User: Which surface of the Methanosarcina addiction module toxin RelE does this nanobody cover?

Target: MTDAYDLIFSDAFISSVKRIQKKDKKLYDSIKHKASEIVNNPYRYKNLRYDMSGLSRVHIGHFVLSFSIDEDTKTVTFEDFEHHDNAY

Starting nanobody: EVQLQESGGGLVQAGGSLRLSCAASGRLLDWFNFGWFRQAPGKEREFVAEISWDGSSTYYADSVKGRFTISRDNAKNTVYLQMNSLKPEDTAVYYCAARLPGSSRYAYWGQGTQVTVSS

Here is the predicted structure of the unmutated complex.
């Protein structure tokens, strides 16, 4: 039925972005737009830094958006959004 | 993981009005554009209307402009399609759908509600 990627948000990701929504609307909107781009083409953002963990990472300012791609289920999961000092 | 449930379909006379509702549930619903599509028997599904994630922009197919109005109530997480001046050619199953604004593809779909416009 669906022939594109399904979308999952982890609890950690949701908690982080909701905190940002209260503090920084511009950053919150940037996360929305980046998430939209990722779902449309998950491989366009080639973050090779720690691909051994099975996670892809994209930088938004001083923050890192982490996501995984499951090709068997055609699912993108947004796993975390955190400051780069805590992500590495 | 957005779930969408349409309601409000039914039988209506030509020239009449009907309001469809789409109840959305899930998380981060304010991230999604919502749209209405329709599919008549033997035809391809066609775009009807879309409302942006913040409600600031609406878009309509030419065949429904001036007759249909899309709106959303974020407090109720519900999207509406007000259909006025209905014509027999508006007869179709109407689907609610959701997409992220950066994606050209609607990722979540409701099950549809039948609208039948009698002459």
């Amino acid at each position: 039925m669906t022939d594109a990627y399904d979308l999952i948000f982890s609890d950690a990701f949701i908690s982080s972005v909701k905190r940002i929504q209260k503090k920084d609307k511009k950053l919150y909107d940037s996360i929305k737009h980046k998430a939209s781009e990722i779902v449309n083409n998950p491989y366009r953002y080639k973050n090779l830094r720690y691909d051994m963990s099975g996670l892809s990472r994209v930088h938004i300012g001083h923050f890192v958006l982490s996501f995984s791609i499951d090709e068997d289920t055609k699912t993108v999961t947004f796993e975390d959004f955190e400051h780069h000092d805590n992500a590495y | 993981e957005v779930q969408l449930q349409e309601s409000g379909g039914g039988l209506v006379q030509a020239g009449g009005s009907l309001r469809l509702s789409c109840a959305a549930s899930g998380r981060l619903l304010d991230w999604f554009n919502f749209g209405w599509f329709r599919q008549a028997p033997g035809k391809e599904r066609e775009f009807v209307a879309e409302i942006s994630w913040d409600g600031s922009s609406t878009y309509y197919a030419d065949s429904v402009k001036g007759r249909f109005t899309i709106s959303r109530d974020n407090a109720k997480n519900t999207v509406y399609l007000q259909m006025n001046s209905l014509k027999p050619e508006d007869t179709a199953v109407y689907y609610c759908a959701a997409r992220l604004p950066g994606s050209s593809r609607y990722a979540y779909w409701g099950q549809g509600t039948q609208v039948t416009v009698s002459s």

Reply: It covers a strand carrying the target's L7 and F9, and neighboring helices bearing I14, V17, Y28, K32 and S36. The binder's CDR1 lies against F9 and the helices, while CDR3 reaches L7 and S36. Nanobody numbering here is sequential. All structures and outcomes come from prediction, so real binding may differ.

User: Taking that design as the parent, what do the binder replacements D30I, S103T and Y108R do?

Reply: Predicted binding is reduced, with no reliable pose. In the parent, D30 hydrogen-bonds to target Y28 and forms a salt bridge with target K32. Isoleucine's side chain can do neither, though the other replacements may share the blame.

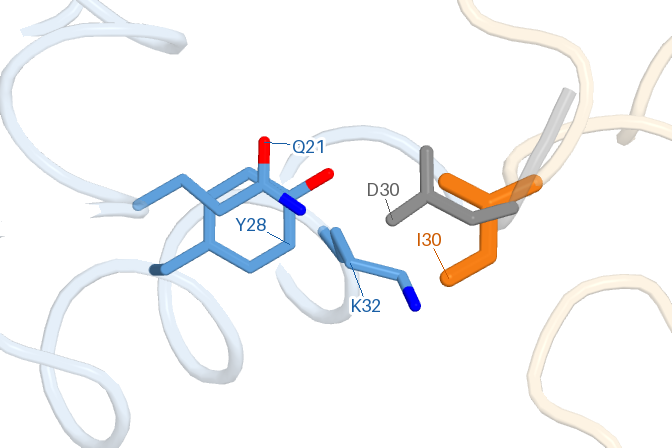
D30I beside target Q21, Y28 and K32, with the old side chain gray, the new orange and target residues blue. Each close-up shows one of several predicted models, with close polar atoms joined by dashes; the text counts only contacts that most of the models share.

User: And R27M with D30A?

Reply: This mutant is a poorer predicted binder, and its placement is uncertain. Both CDR1 replacements remove a charge, so the likely cost is the salt bridges from R27 to target D11 and from D30 to target K32.

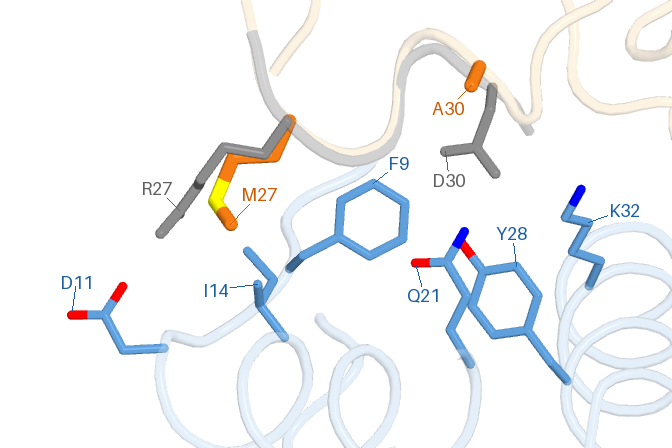
R27M and D30A laid onto the parent's pose, near target D11, I14 and K32.

User: What about L28Y, P101N and G102P?

Reply: Predicted affinity falls sharply, and no dependable pose emerges. The parent's L28 nestles against target F9, I14 and V17, where tyrosine may be too bulky. Proline could also disturb the backbone hydrogen bond from position 102 to target S36.

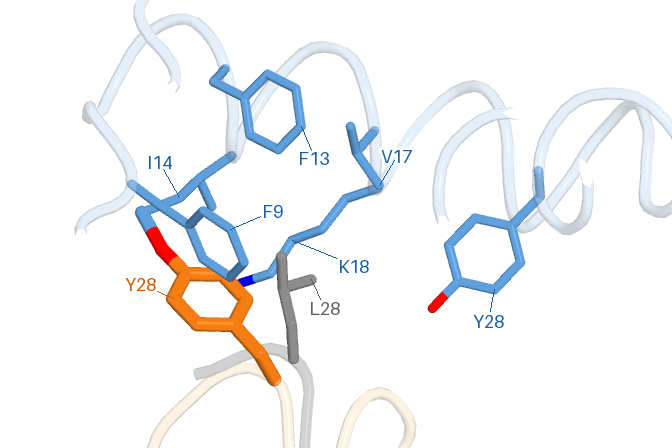
L28Y among target F9, I14 and V17.

User: How do W31F, W53Y and G102R fare?

Reply: The mutant is predicted to bind more weakly, without a clear pose. Binder W31 lies among target F9, F13, V17, Y28, I31, K32 and A35, and hydrogen-bonds to that tyrosine. Phenylalanine is smaller and lacks the ring NH, a plausible cost. W53, against target K32, shrinks too, so the cause stays open.

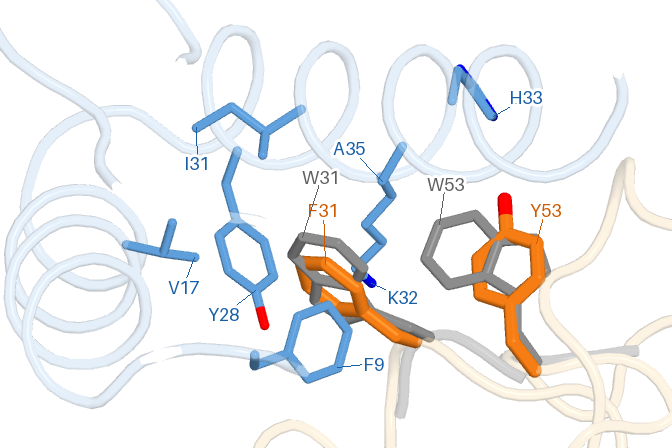
W31F and W53Y near target F9, Y28, I31 and K32.

User: What happens with L28M, G102S and Y108K?

Reply: Predicted binding is essentially unchanged, so the parent stays. Flexible, nonpolar methionine keeps leucine's partners. S102 trades the hydrogen bond to target S36 for contact with H33. K108 retains the bond to target L7's backbone and adds a salt bridge to D6, without net benefit.

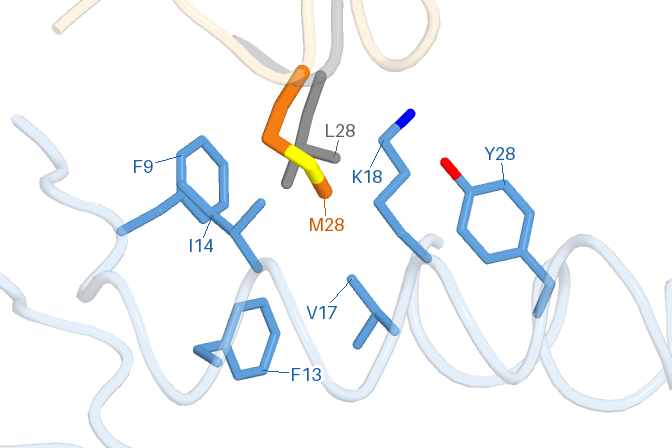
L28M beside target F9, I14 and V17.

User: And L28I with Y108E?

Reply: Predicted affinity holds about level, and neither is kept. I28 still meets target I14 and V17, exchanging F9 for K18, while E108 makes no lasting contact. Binder D30 also loses its bonds to target K32, so that salt bridge appears dispensable here.

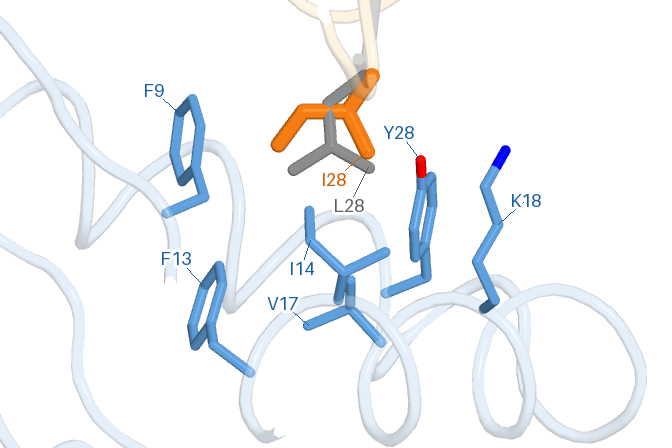
L28I near target I14, V17 and K18.

User: What do P101L and S104T do?

Reply: They give a better predicted binder, which becomes the parent. In CDR3, leucine rests against target S36, which proline only grazed, and position 104 brushes target A4 instead of N40. The pose shifts: binder L100 leaves target V39 for F9, which binder F32 releases. The gain may reflect this reseating, and neither replacement can be credited alone.

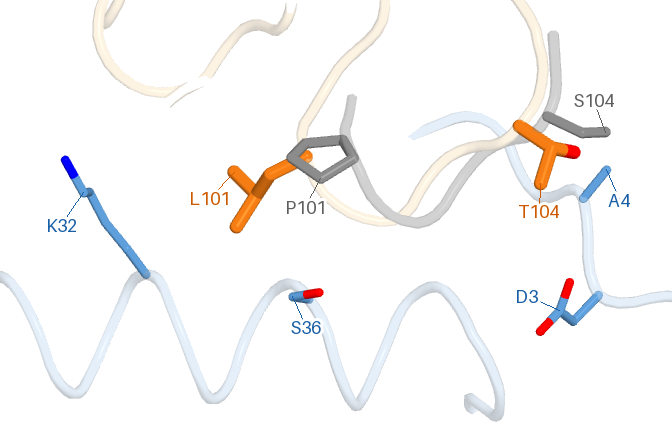
P101L and S104T near target A4 and S36, with the old binder laid onto the new pose.

User: From there, what about W31Q and R105Y?

Reply: Predicted binding is greatly reduced, leaving no trustworthy pose. Glutamine probably cannot replace tryptophan's broad ring in the target's hydrophobic patch. Tyrosine also gives up the salt bridge that R105 makes with target D6 in this parent.

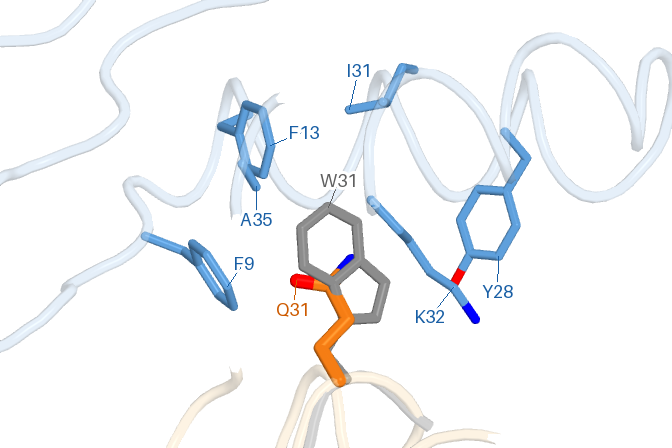
W31Q laid onto the parent's pose, among target F9, F13, Y28 and I31.

User: And D30Y, W31E and S103M?

Reply: This is a far poorer predicted binder that the model cannot place reliably. Glutamate would put a charge among the nonpolar target side chains around binder W31, and tyrosine removes the acid facing target K32. The parent's S103 only skims target Y5.

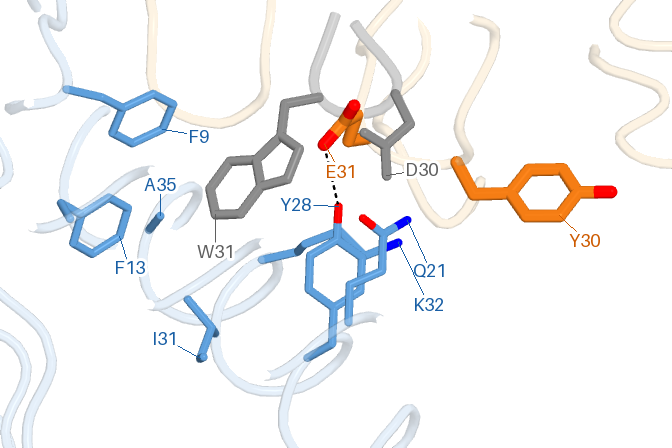
W31E and D30Y near target F9, Y28 and K32.

User: How does D30G with L101V fare?

Reply: Predicted affinity drops steeply, and the pose is unresolved. Glycine has no side chain to offer target Y28 or K32, and valine may be too short to reach target S36 as leucine does. Either could matter.

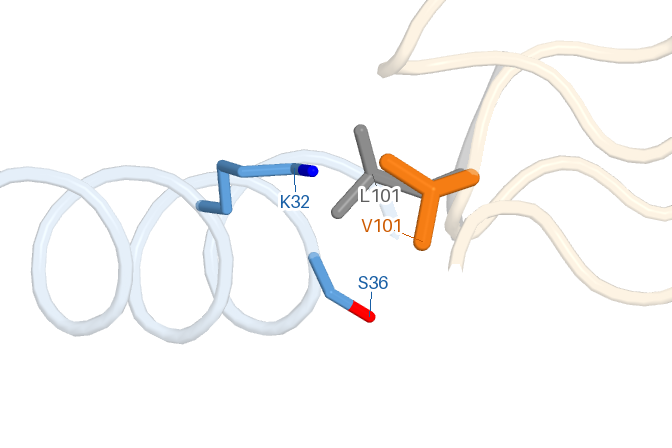
L101V beside target K32 and S36.

User: What about L28K, L100R and R105I?

Reply: The mutant is predicted to bind much more weakly, with no settled pose. The parent's L28 touches target F9 and V17, and its L100 touches L7 and F9. Burying positive charges there is probably costly, and isoleucine cannot pair with target D6.

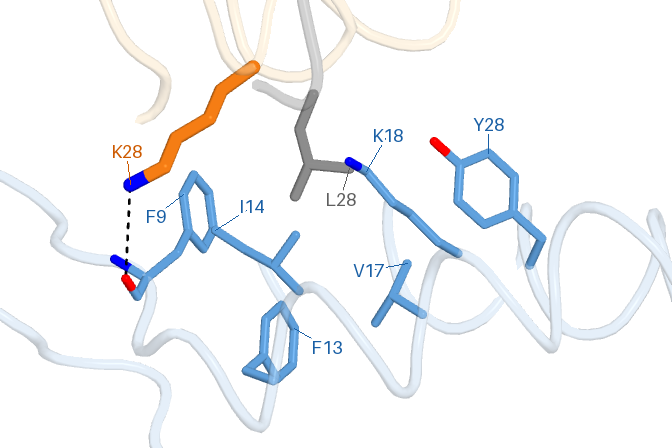
L28K near target F9, I14 and V17.

User: And R27Y, D30E and S103N?

Reply: Predicted binding is reduced. Y27 lies against target I14 and K18 but loses arginine's salt bridge to D11. E30 keeps the charge yet only grazes target Y28 and K32, suggesting that length matters too. N103 makes only faint contacts, and binder L28 loses target V17.

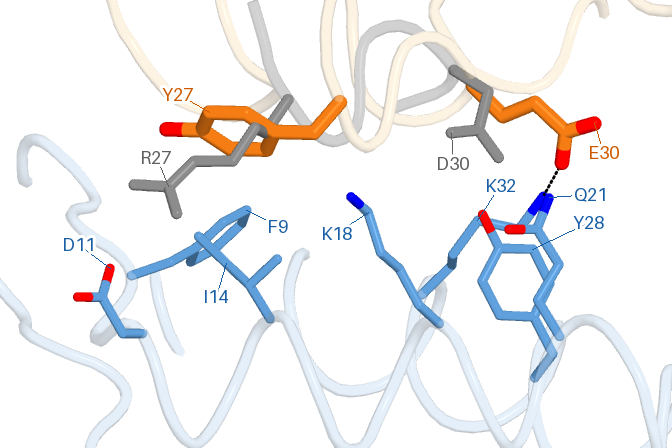
D30E and R27Y near target D11, I14, K18, Y28 and K32.

User: What comes of N33T, S103T and A107K?

Reply: Predicted affinity rises, and this mutant becomes the parent. T103 settles against target V39, where serine merely brushed Y5, so its extra methyl group may help. Position 33 has no stable contact before or after, and K107 only skims target D6. S103T also appears in the earlier D30I mutant, so it guarantees nothing by itself.

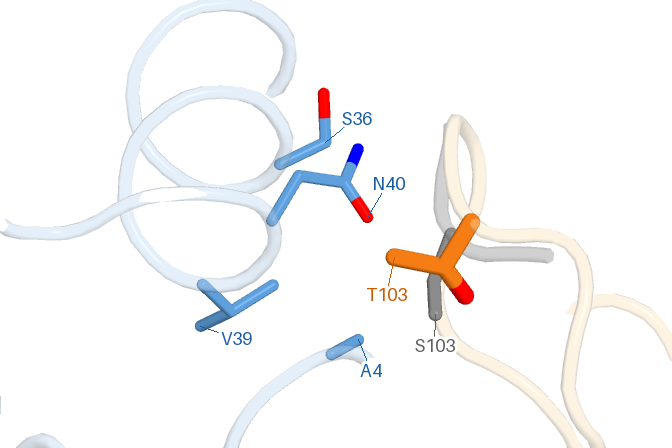
S103T near target V39, with the old binder laid onto the new pose.

User: And G102N with R105N?

Reply: Predicted binding is about the same, so the parent stands. N102 hydrogen-bonds to target S36 and N40, which glycine hardly reached, and binder L101 gains target L7. Position 105 has no persistent contact in either design. The contacts do not explain why the extra bonds bring no gain.

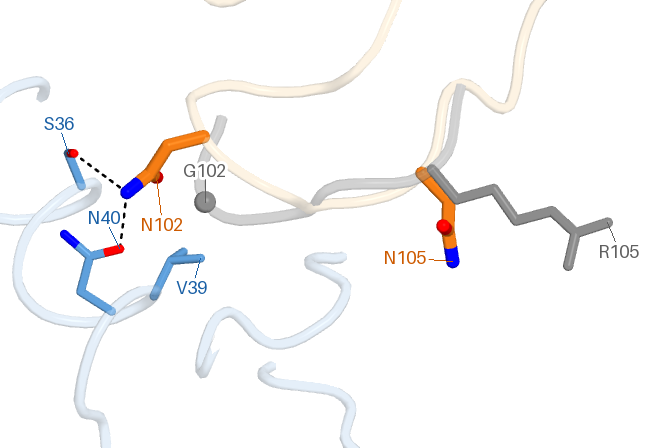
G102N and R105N near target S36 and N40, with the old binder laid onto the new pose.

User: What do S56G, R99K and L100H do?

Reply: The mutant is predicted to bind more tightly and takes over as parent. Where leucine only leaned on target L7, H100 contacts L7 and F9 and hydrogen-bonds to L7's backbone. A ring that both packs and bonds plausibly suits an exposed strand. Binder W31 also regains target V17. Positions 56 and 99 make no steady contact but could contribute indirectly.

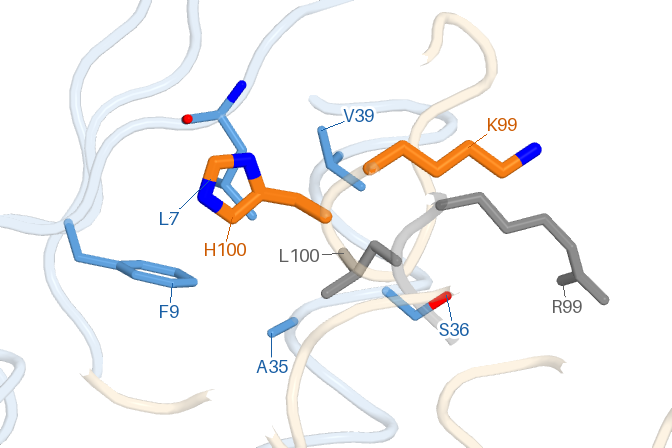
L100H and R99K near target L7 and F9.

User: What about D30W, H100Y and T103Y?

Reply: Predicted affinity falls a long way, with no convincing pose. These larger rings may crowd the interface. They replace D30's bonds to target Y28 and K32, H100's bond to target L7, and T103's fit against target D6 and V39.

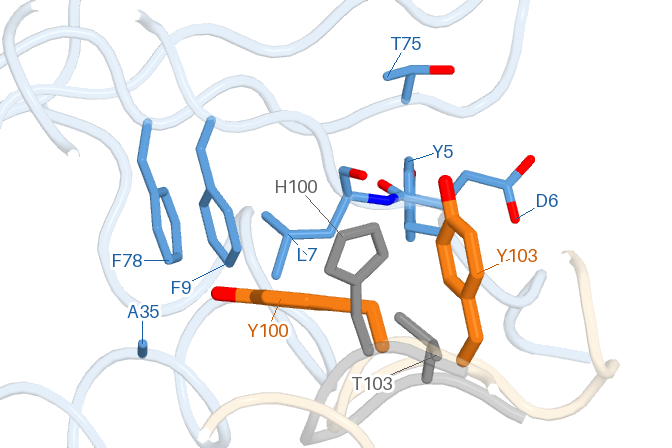
T103Y and H100Y laid onto the parent's pose, near target D6, L7 and F9.

User: And L28F with D30F?

Reply: They make a much poorer predicted binder whose position is unclear. Phenylalanine may not fit leucine's place against target F9, I14 and V17, and at binder position 30 it cannot reproduce aspartate's polar bonds.

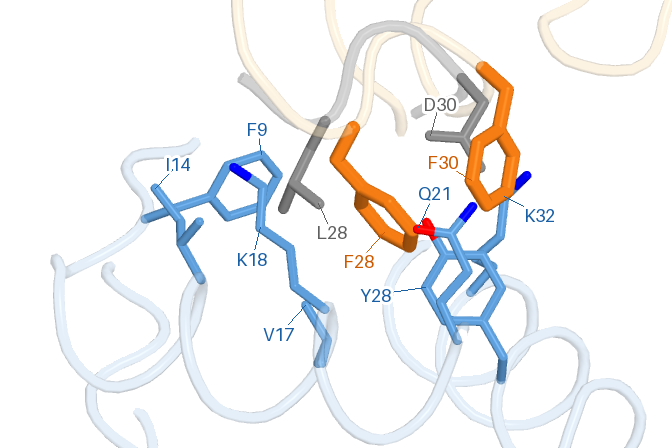
L28F and D30F laid onto the parent's pose, near target F9, V17, Y28 and K32.

User: Which design is best overall?

Reply: The one carrying N33T, S56G, R99K, L100H, P101L, S103T, S104T and A107K. It is a far better predicted binder than the start, though its modelled interface is only moderately confident.

Final nanobody: EVQLQESGGGLVQAGGSLRLSCAASGRLLDWFTFGWFRQAPGKEREFVAEISWDGGSTYYADSVKGRFTISRDNAKNTVYLQMNSLKPEDTAVYYCAAKHLGTTRYKYWGQGTQVTVSS

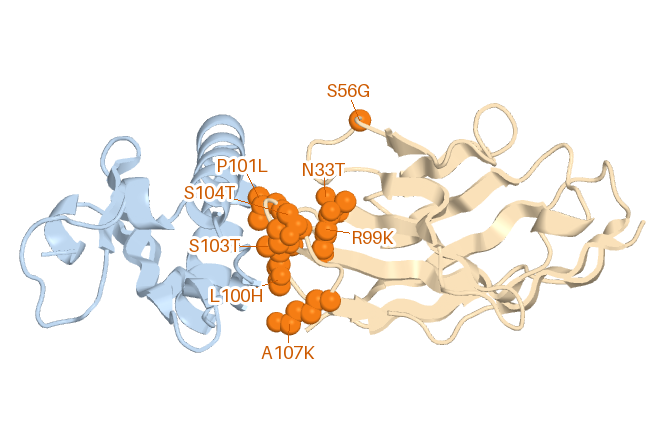
The final complex, target pale blue and binder pale orange, with side chains that differ from the start as orange spheres.

User: So what does this target want from a binder?

Reply: In CDR1, the predictions favor tryptophan at 31 and leucine at 28, covering the target's hydrophobic patch around F9 and V17. Methionine or isoleucine is tolerated at 28. Beside them, they favor aspartate at 30 for target Y28 and K32, and arginine at 27 for target D11. The best design also keeps CDR2's W53 against target K32, H33 and S36.

In CDR3, they favor histidine at 100 along target L7 and F9, leucine at 101 against K32, A35 and S36, and threonine at 103 against V39. Binder R105 pairs with target D6, though not in every parent, and extra polar bonds at 102 or 108 bring no net gain.

They argue against charges at the hydrophobic patch, aromatic rings at 28, and replacing D30 or W31. Every mutant carries several replacements, so these preferences remain inferences.